The target is an HTH HARE-type domain-containing protein from the Bacteroidota/Chlorobiota group, possibly just one domain of it: MKDTKIQTLHPDADKINKLISLEKYEVIRSAILDILQKGPLSHTDLMEAIHQHIHGHFSGNAQWYGETVKLDLEARNVIQRSKAKPPLYSLVSIG

The starting binder is a 113-residue nanobody (VHH): QVQLQESGGGLVQPGGSLRLSCAASGTINIYGSLGWYRQAPGKERELVASIFGVSDAFYAESVEGRFTISRDNVKNTLYLQMNSLKPEDTAMYYCRDFLRNSWGQGTQVTVSS

Predicted starting complex, target first:
């Protein structure tokens, strides 16, 4: 596979997120969006759901990539974080 | 779990156009990423374009401005519109569902004068 990279974003304007494989970004992004269709989840529950969702189909640390891509999607306003305790993550309504 | 089938490949002259289709035999997650890859003989398979949602797309530098990826969620079909084709676009083209890590069997595109 040709290794194209994507610079992921961080929701805090003064922080820089990770440069990762575009292929891995697409896999993890797809998993997060599919999982959150079913409703909001805490960070811990989302990371576990990602791990279970992509088990056997992903080379790399699913939790690390899950955290990285979650931040990117939050920064892009694709997902949102509630003010609950613990915070819950959900899809931003897009139609 | 999803079976993918490409079509629309063929022989075309340089400068020509083709539209590839990738039909799914099951429900494609409309939020998940789908992509087109290609592999020329003796070369690594490379991502050509990917799409998630309706309009967010990424393109390889070599095809940007010439190729357009799109999807029809009603028909569960992914498309690749290829314009201004060049001999270096000659390859077997595959579609991929990133969520399920499913691949099609490929459709050959040959660009030759």
């Amino acid at each position: 596979m040709k290794d194209t990279k994507i610079q992921t974003l961080h929701p805090d304007a003064d922080k820089i997120n990770k440069l990762i494989s575009l292929e891995k970004y697409e896999v993890i992004r797809s998993a997060i969006l599919d999982i959150l269709q079913k409703g909001p989840l805490s960070h811990t529950d989302l990371m576990e759901a990602i791990h279970q969702h992509i088990h056997g189909h992903f080379s790399g640390n699913a939790q690390w990539y899950g955290e990285t891509v979650k931040l990117d999607l939050e920064a892009r306003n694709v997902i949102q974080r509630s003010k609950a305790k613990p915070p819950l993550y959900s899809l931003v309504s897009i139609g | 779990q999803v079976q993918l089938q490409e079509s629309g490949g063929g022989l075309v002259q340089p400068g020509g156009s083709l539209r590839l289709s990738c039909a799914a035999s099951g429900t494609i997650n409309i939020y998940g990423s789908l992509g087109w890859y290609r592999q020329a003989p003796g070369k690594e398979r490379e991502l050509v374009a990917s799409i998630f949602g309706v309009s967010d797309a990424f393109y390889a530098e070599s095809v940007e401005g010439r190729f357009t990826i799109s999807r029809d969620n009603v028909k569960n079909t992914l498309y690749l519109q290829m314009n201004s084709l060049k001999p270096e676009d000659t390859a077997m083209y595959y579609c991929r569902d990133f969520l399920r890590n499913s691949w099609g069997q490929g459709t050959q595109v040959t660009v030759s004068s």

The site is mostly helical. On the target, L22, E23, E26, V27, R29, S30, A31, L33, D34 and Q37 form a stretch that mixes charged and hydrophobic side chains, joined by H53, I54 and R76, also in helices. Target strand residues I6 and L91 and loop residues M1, T4, H57 and V78 complete it. Numbering runs sequentially along each chain and follows no antibody scheme.

All structures and binding outcomes here are computed predictions, not assay measurements. Each round modifies the best design so far, which I call the baseline. At first that is the starting nanobody, which cannot be placed reliably on the target.

## Round 1: S33A

In silico, the affinity of the S33A variant declines relative to the baseline. The substitution removes a hydroxyl from the binder's CDR1. Neither version has a dependable docked position, so contacts cannot explain the drop, and the serine stays.

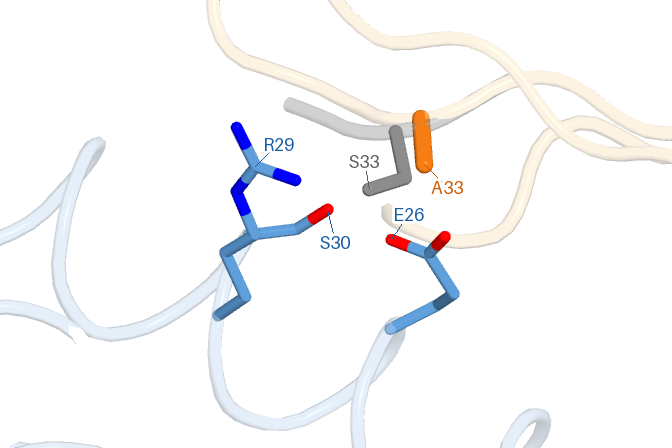
S33A near target E26, R29 and S30, with the old side chain in gray, the new one in orange and target residues in blue. The close-ups each come from a single predicted structure, whose polar contacts are dashed; only those that persist from model to model count as bonds in the text.

## Round 2: R100G

Of the baseline and the R100G variant, neither is predicted to be the better binder. Glycine takes a long, positive side chain out of CDR3 and allows the backbone more freedom, but the nanobody's placement remains uncertain. The substitution is not carried forward.

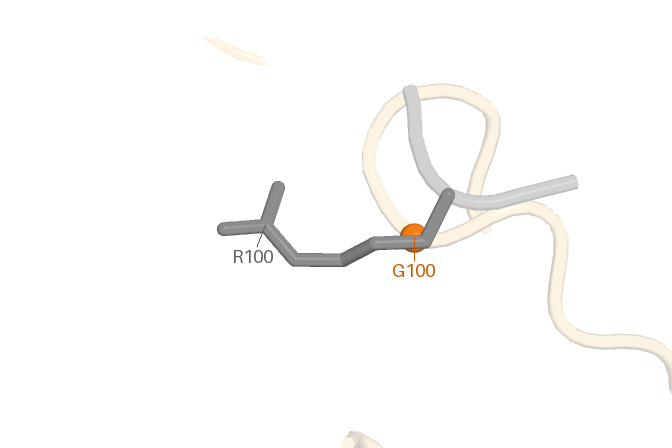
R100G, with no target residue near enough to be drawn.

## Round 3: N101W

Against the baseline, N101W greatly raises predicted affinity. With asparagine at this CDR3 position there is no reliable complex. With tryptophan there is one, and the new side chain lies against target V27, H53, I54 and H57.

An indole suits that patch, offering a broad nonpolar face to the valine and isoleucine and an aromatic partner to the histidines. It plausibly anchors the whole nanobody. N101W becomes the baseline.

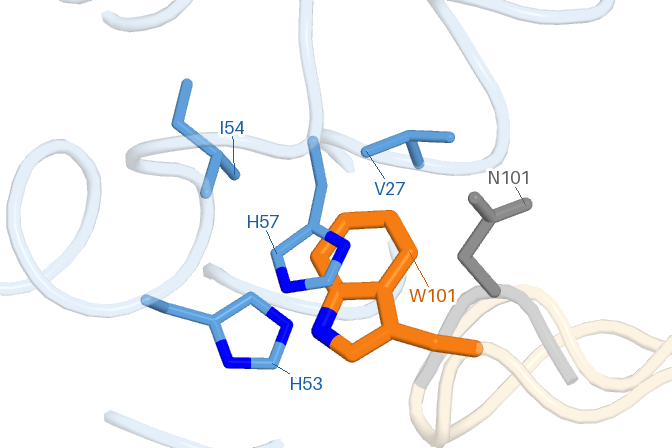
N101W with target V27, H53, I54 and H57.

## Round 4: W101D

The computed affinity of the W101D variant falls far below the baseline's. The binder gives up the ring that covers target V27, H53, I54 and H57, and it no longer docks convincingly. Aspartate is probably too small to span this patch, and its charge is costly to bury beside hydrophobic residues.

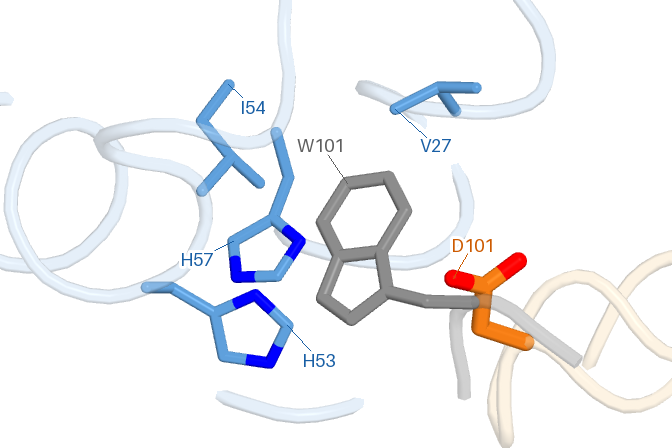
W101D beside target V27, H53, I54 and H57.

## Round 5: W101R

Between the baseline and W101R, the baseline is by far the better predicted binder. Arginine is long and has a flat end group, yet the defined complex disappears here too. With asparagine, aspartate and arginine all faring poorly, the target patch around V27 and I54 seems to call for nonpolar or aromatic surface as well as size. Binder W101 stays.

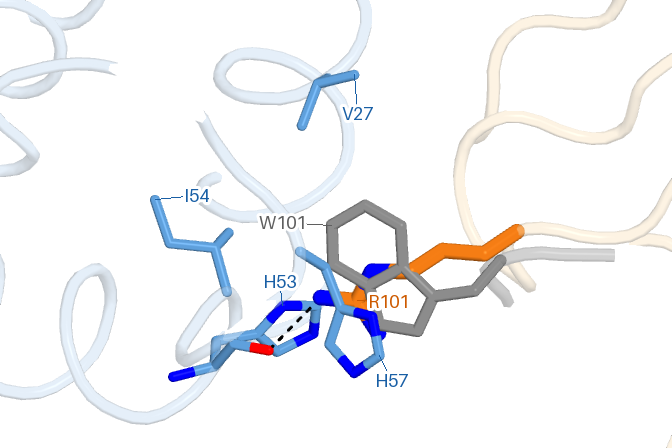
W101R alongside target V27, H53, I54 and H57.

## Round 6: G32L and L99F

Together, G32L and L99F sharply lower modelled affinity. In CDR1, binder G32 only grazes target S30, and leucine does no more than graze S30 and D34. In CDR3, binder L99 rests against target S30 and D34, and phenylalanine extends this to A31 and H53 while keeping the backbone hydrogen bond to H53.

Elsewhere, binder E44 gains contact with target M1, but binder N29 loses its hydrogen bond to target D34, binder L47 leaves target E23, and binder D56 loses its salt bridge to target R29. The added bulk may shift the nanobody, though neither substitution can be blamed alone. Both are dropped.

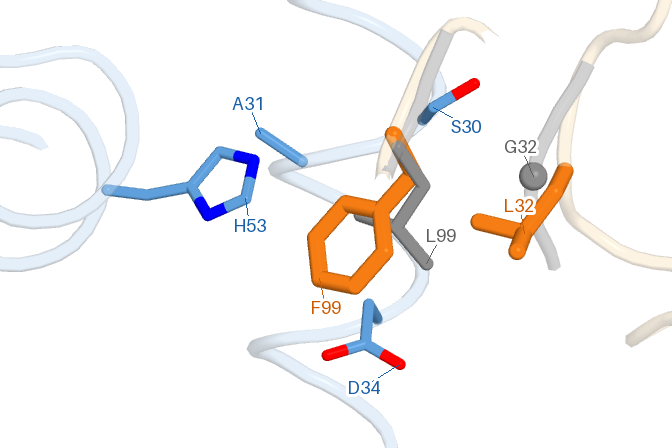
L99F and G32L with target S30, A31, D34 and H53.

## Round 7: L99V

In silico, L99V brings a large decline in affinity from the baseline. Valine still sits against target S30 and D34, but the backbone hydrogen bond to target H53 is gone. Binder W101 also loses target H53 and binder F98 loses target E23, which binder Y37 now touches. A shorter, beta-branched residue may reshape CDR3 enough to unseat its aromatic neighbours, so even a conservative swap can be costly.

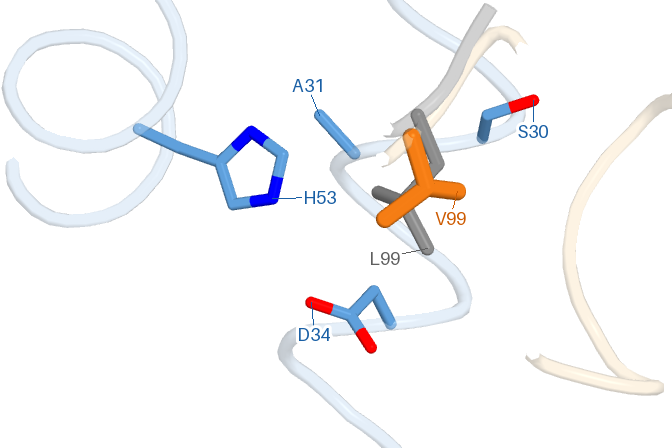
L99V near target S30, A31, D34 and H53.

## Round 8: S33K

Of the baseline and S33K, the baseline is expected to bind far better. Binder S33 nestles against target E26 and hydrogen-bonds to it, while its backbone bonds to target S30. With lysine, no trustworthy placement remains. A positive charge beside a glutamate looks attractive, but this close approach probably has no room for so long a side chain.

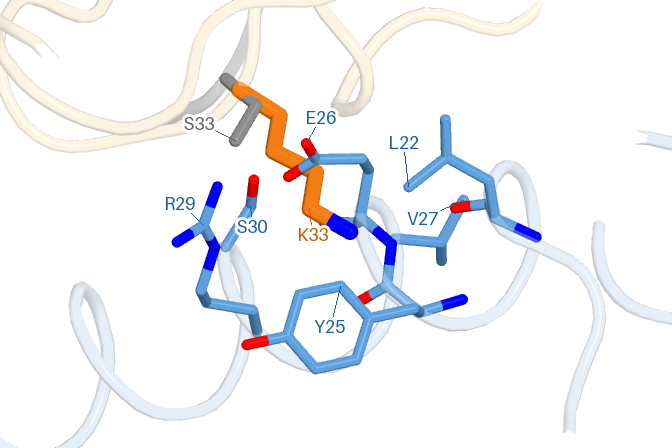
The S33K variant laid onto the earlier design's pose, with target L22, Y25, E26, V27, R29 and S30.

## Round 9: F58V

Relative to the baseline, F58V lowers predicted affinity by a wide margin. Binder F58, in CDR2, leans on the hydrophobic target residues I6 and L22, whereas the valine variant has no well-defined binding mode. Valine is hydrophobic too, so its shorter reach or its branching is the likelier problem.

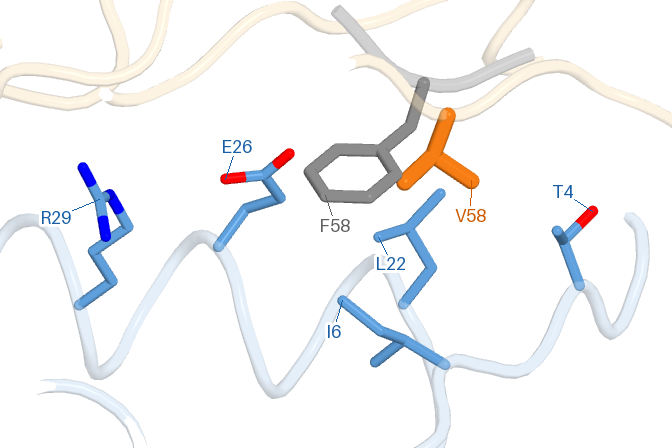
F58V with target T4, I6, L22, E26 and R29.

## Round 10: D56Q

The modelled affinity of D56Q drops steeply from the baseline. Binder D56, in CDR2, forms a salt bridge with target R29. Glutamine can hydrogen-bond but has no charge, and the variant cannot be docked with confidence. That suggests the charge pair helps hold this baseline in position.

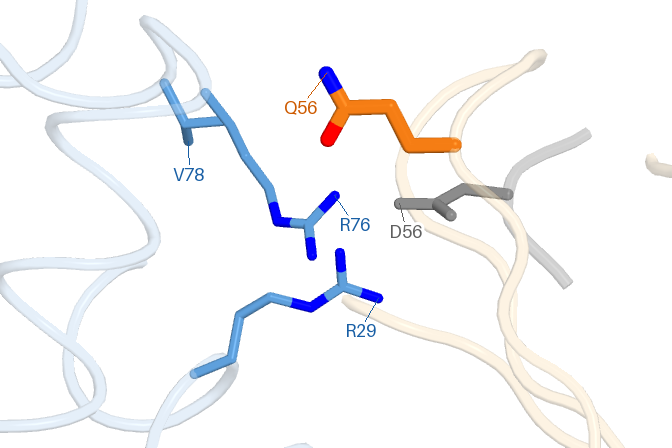
D56Q near target R29, R76 and V78.

## Round 11: F52W

Between the baseline and F52W, the better predicted binder is the variant. Binder F52, in CDR2, contacts target R29 and L33, while the tryptophan in this model contacts just R29. Binder Y37, E44 and R45 pick up target M1. Meanwhile, binder L47 leaves target E23, binder S50 stops packing against target E26, and the bridge from binder D56 to target R29 is lost.

An indole is generally a better partner for arginine than a phenyl ring, which may help, but this mixed exchange of contacts does not clearly explain the gain. F52W joins N101W in the baseline.

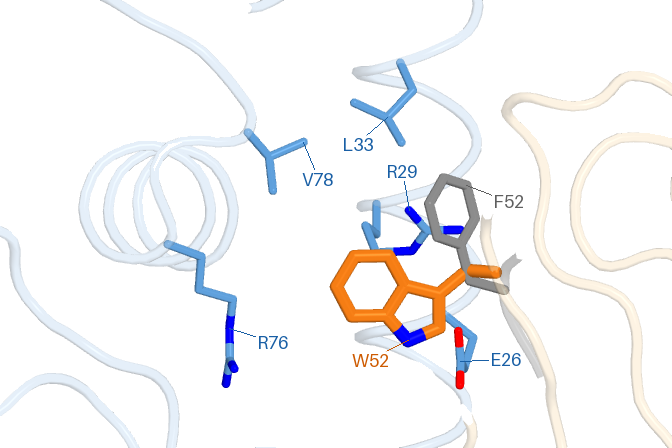
F52W with target E26, R29, L33, R76 and V78.

## Round 12: F98A

Against the new baseline, F98A greatly lowers computed affinity. Binder F98, in CDR3, lies across target E26 and V27, and cutting it back to a methyl group leaves the complex unresolved. Since binder W101 also touches target V27, the two rings probably form a shared hydrophobic core that alanine cannot fill.

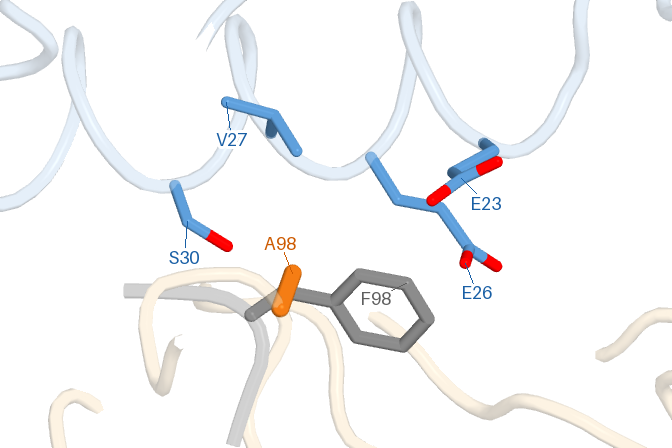
F98A beside target E23, E26, V27 and S30.

## Round 13: G32T and F58R

With G32T and F58R together, affinity in silico improves greatly over the baseline. Binder T32 makes real contact with target S30, which glycine only brushes. Binder R58 lies along target I6 and L22, where phenylalanine in this baseline reaches just L22, although its charge comes close to target R29 and R76.

The binder's framework contacts change too. Y37, E44 and R45 leave target M1, and binder Y37 and L47 settle against target E23, the tyrosine with a hydrogen bond. Threonine may fill a small gap while arginine's long stem supplies hydrophobic contact, but the credit cannot be divided. Both enter the baseline.

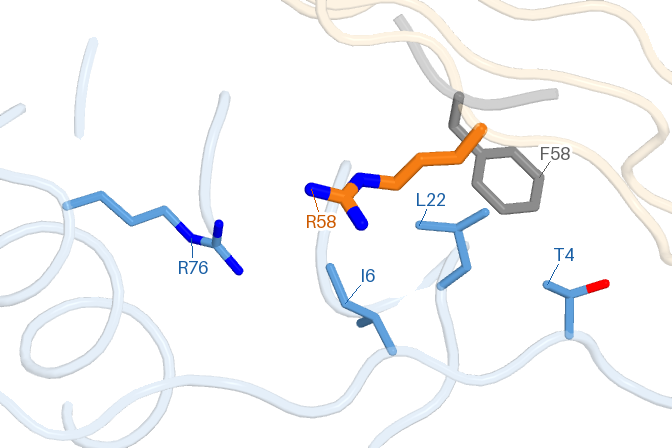
F58R with target T4, I6, L22 and R76.

## Round 14: F98A and L99P

Of the baseline and the variant with F98A and L99P, the baseline is predicted to be much the stronger binder. Binder F98 now covers target E23, E26 and V27. Binder L99 meets target S30, D34 and H53 and bonds to H53 through its backbone. The variant has no credible docked arrangement.

F98A alone is very damaging on the preceding baseline and could account for this. Proline restricts the backbone and lacks an amide hydrogen, but its own effect is not isolated.

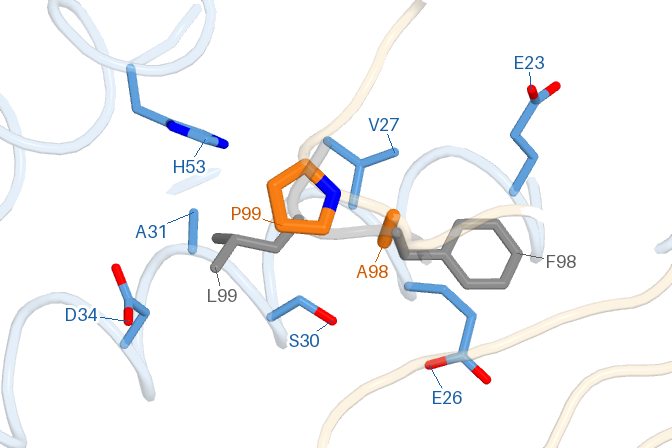
The L99P and F98A variant laid onto the earlier design's pose, with target E23, E26, V27, S30, A31, D34 and H53.

## Round 15: Y59N

Y59N keeps predicted affinity about at baseline. Tyrosine and asparagine at this CDR2 position both only skim target T4. So little response to losing a ring suggests that this side chain is peripheral to the interface. The baseline keeps Y59.

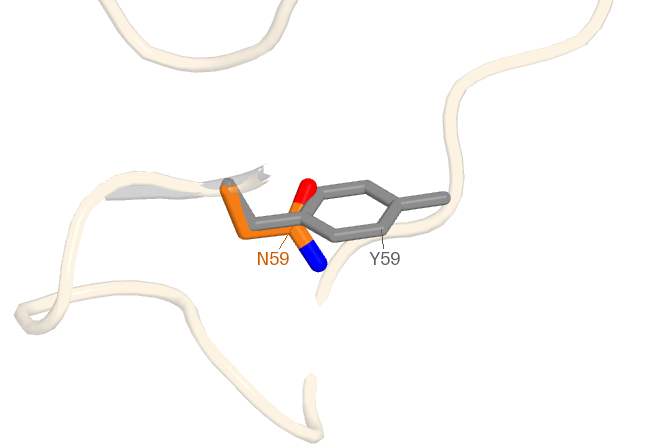
Y59N, with no target residue close enough to show.

## Round 16: S33D and S50G

The variant with S33D and S50G shows a steep decline in computed affinity from the baseline. Both binder serines touch and hydrogen-bond to target E26, and the variant loses any reliable placement. Aspartate would bring a negative charge up to that glutamate, while glycine removes one of its hydroxyl partners. Either or both could be responsible.

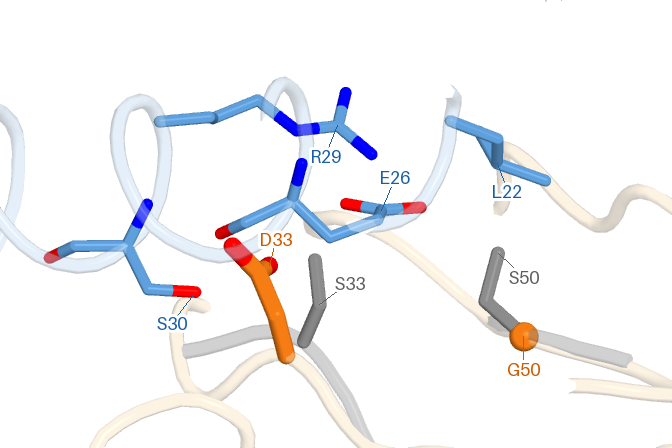
The S33D and S50G variant laid onto the earlier design's pose, with target L22, E26, R29 and S30.

## Round 17: N29S

Between the baseline and N29S, neither stands out as the better modelled binder. Binder N29, in CDR1, hydrogen-bonds to target D34, which the shorter serine hardly reaches. Binder T32 meanwhile trades its packing against target S30 for a hydrogen bond to it. The changes may cancel, or the bond to target D34 may be worth little. The asparagine stays.

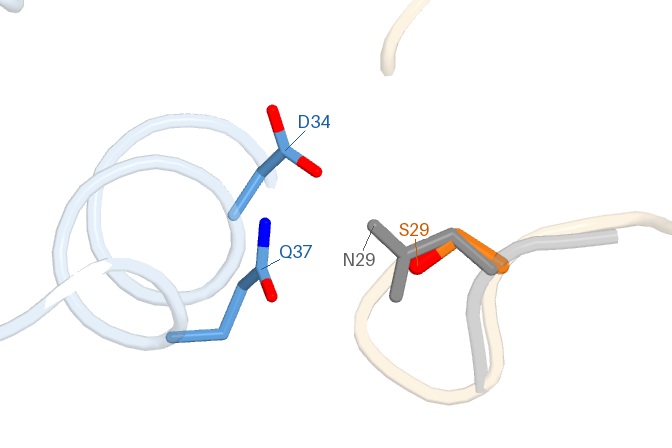
N29S near target D34 and Q37.

## Round 18: R58D

Compared with the baseline, R58D lowers expected affinity. Swapping the charge relieves the clash with target R29 and R76 but puts a negative group near target E26. Aspartate keeps contact with target L22 and loses I6.

Binder S33 gains a hydrogen bond to target R29, but binder D56 loses its salt bridge there, binder N29 its bond to target D34, and binder T32 its packing against target S30. Taken with F58V, this suggests that reach matters at binder position 58, more than complementing the nearby arginines does.

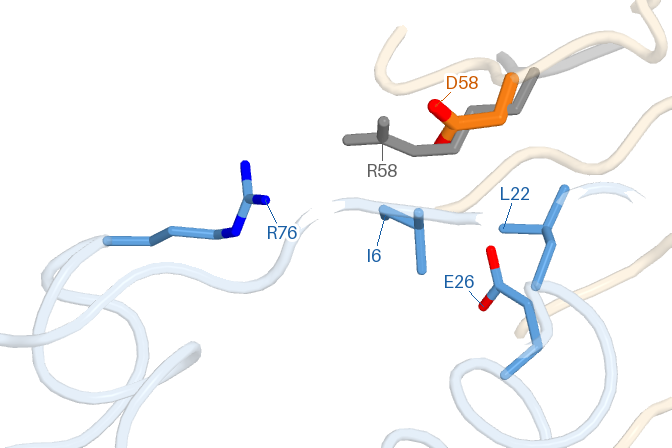
R58D with target I6, L22, E26 and R76.

## Round 19: D56Q

In silico, D56Q on the current baseline gives a decline in affinity. The salt bridge from binder D56 to target R29, absent just after F52W, is present in this baseline, and glutamine makes only glancing contact with that arginine. Binder S33 gains a hydrogen bond to target R29, which apparently does not compensate.

The penalty is smaller than in round 10 and the complex stays defined, perhaps because the rest of the interface now gives more support. The aspartate is kept.

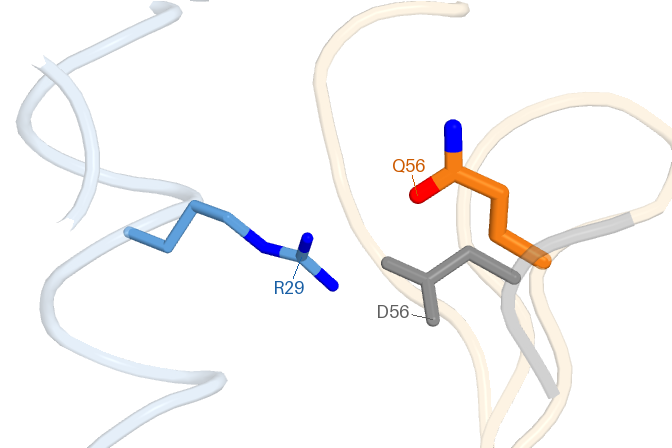
D56Q beside target R29.

## The resulting design

The best design overall comes from round 13. It carries G32T, F52W, F58R and N101W, has a confidently modelled interface, and is predicted to bind far better than the starting nanobody.

Its sequence is: QVQLQESGGGLVQPGGSLRLSCAASGTINIYTSLGWYRQAPGKERELVASIWGVSDARYAESVEGRFTISRDNVKNTLYLQMNSLKPEDTAMYYCRDFLRWSWGQGTQVTVSS

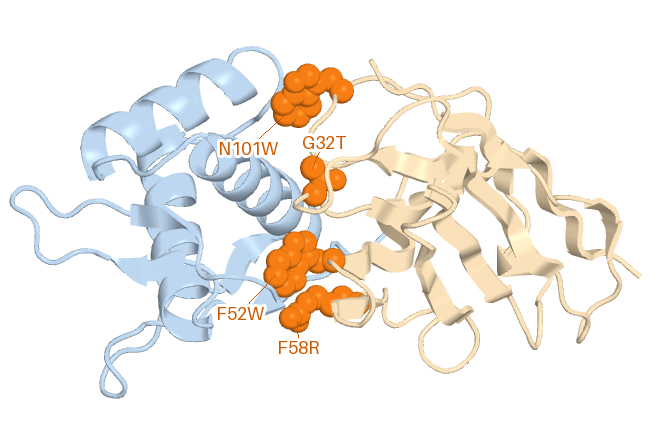
The whole final complex, with the target in pale blue, the binder in pale orange and the side chains that differ from the start as orange spheres.

Above all, the predictions favor a hydrophobic CDR3. That means tryptophan at binder position 101 over target V27, H53, I54 and H57, and phenylalanine at 98 over target E23, E26 and V27. Leucine at 99 sits between them, its backbone bonded to target H53.

Around that core, they favor matched partners for the target's charges. The small hydroxyls of binder S33 and S50 meet target E26, and the acid of binder D56 meets target R29. The large ring of binder W52 covers target R29, L33 and V78 in the final model. Binder position 58 does best with a long side chain that reaches target I6 and L22, with arginine there and threonine at 32 supported as a pair. Binder Y37 and R96 engage target E23, and binder Y31 lies against target L33, Q37 and L91, though no round tests them.

The predictions disfavor polar or charged replacements for binder W101, shorter side chains at 58, 98 or 99, alanine or lysine at 33, and loss of the charge at 56. They also disfavor extra bulk from G32L with L99F, and the loss of both hydroxyls in S33D with S50G. Binder positions 29 and 59 each tolerate the one substitution tried, so they look like the safer places to vary.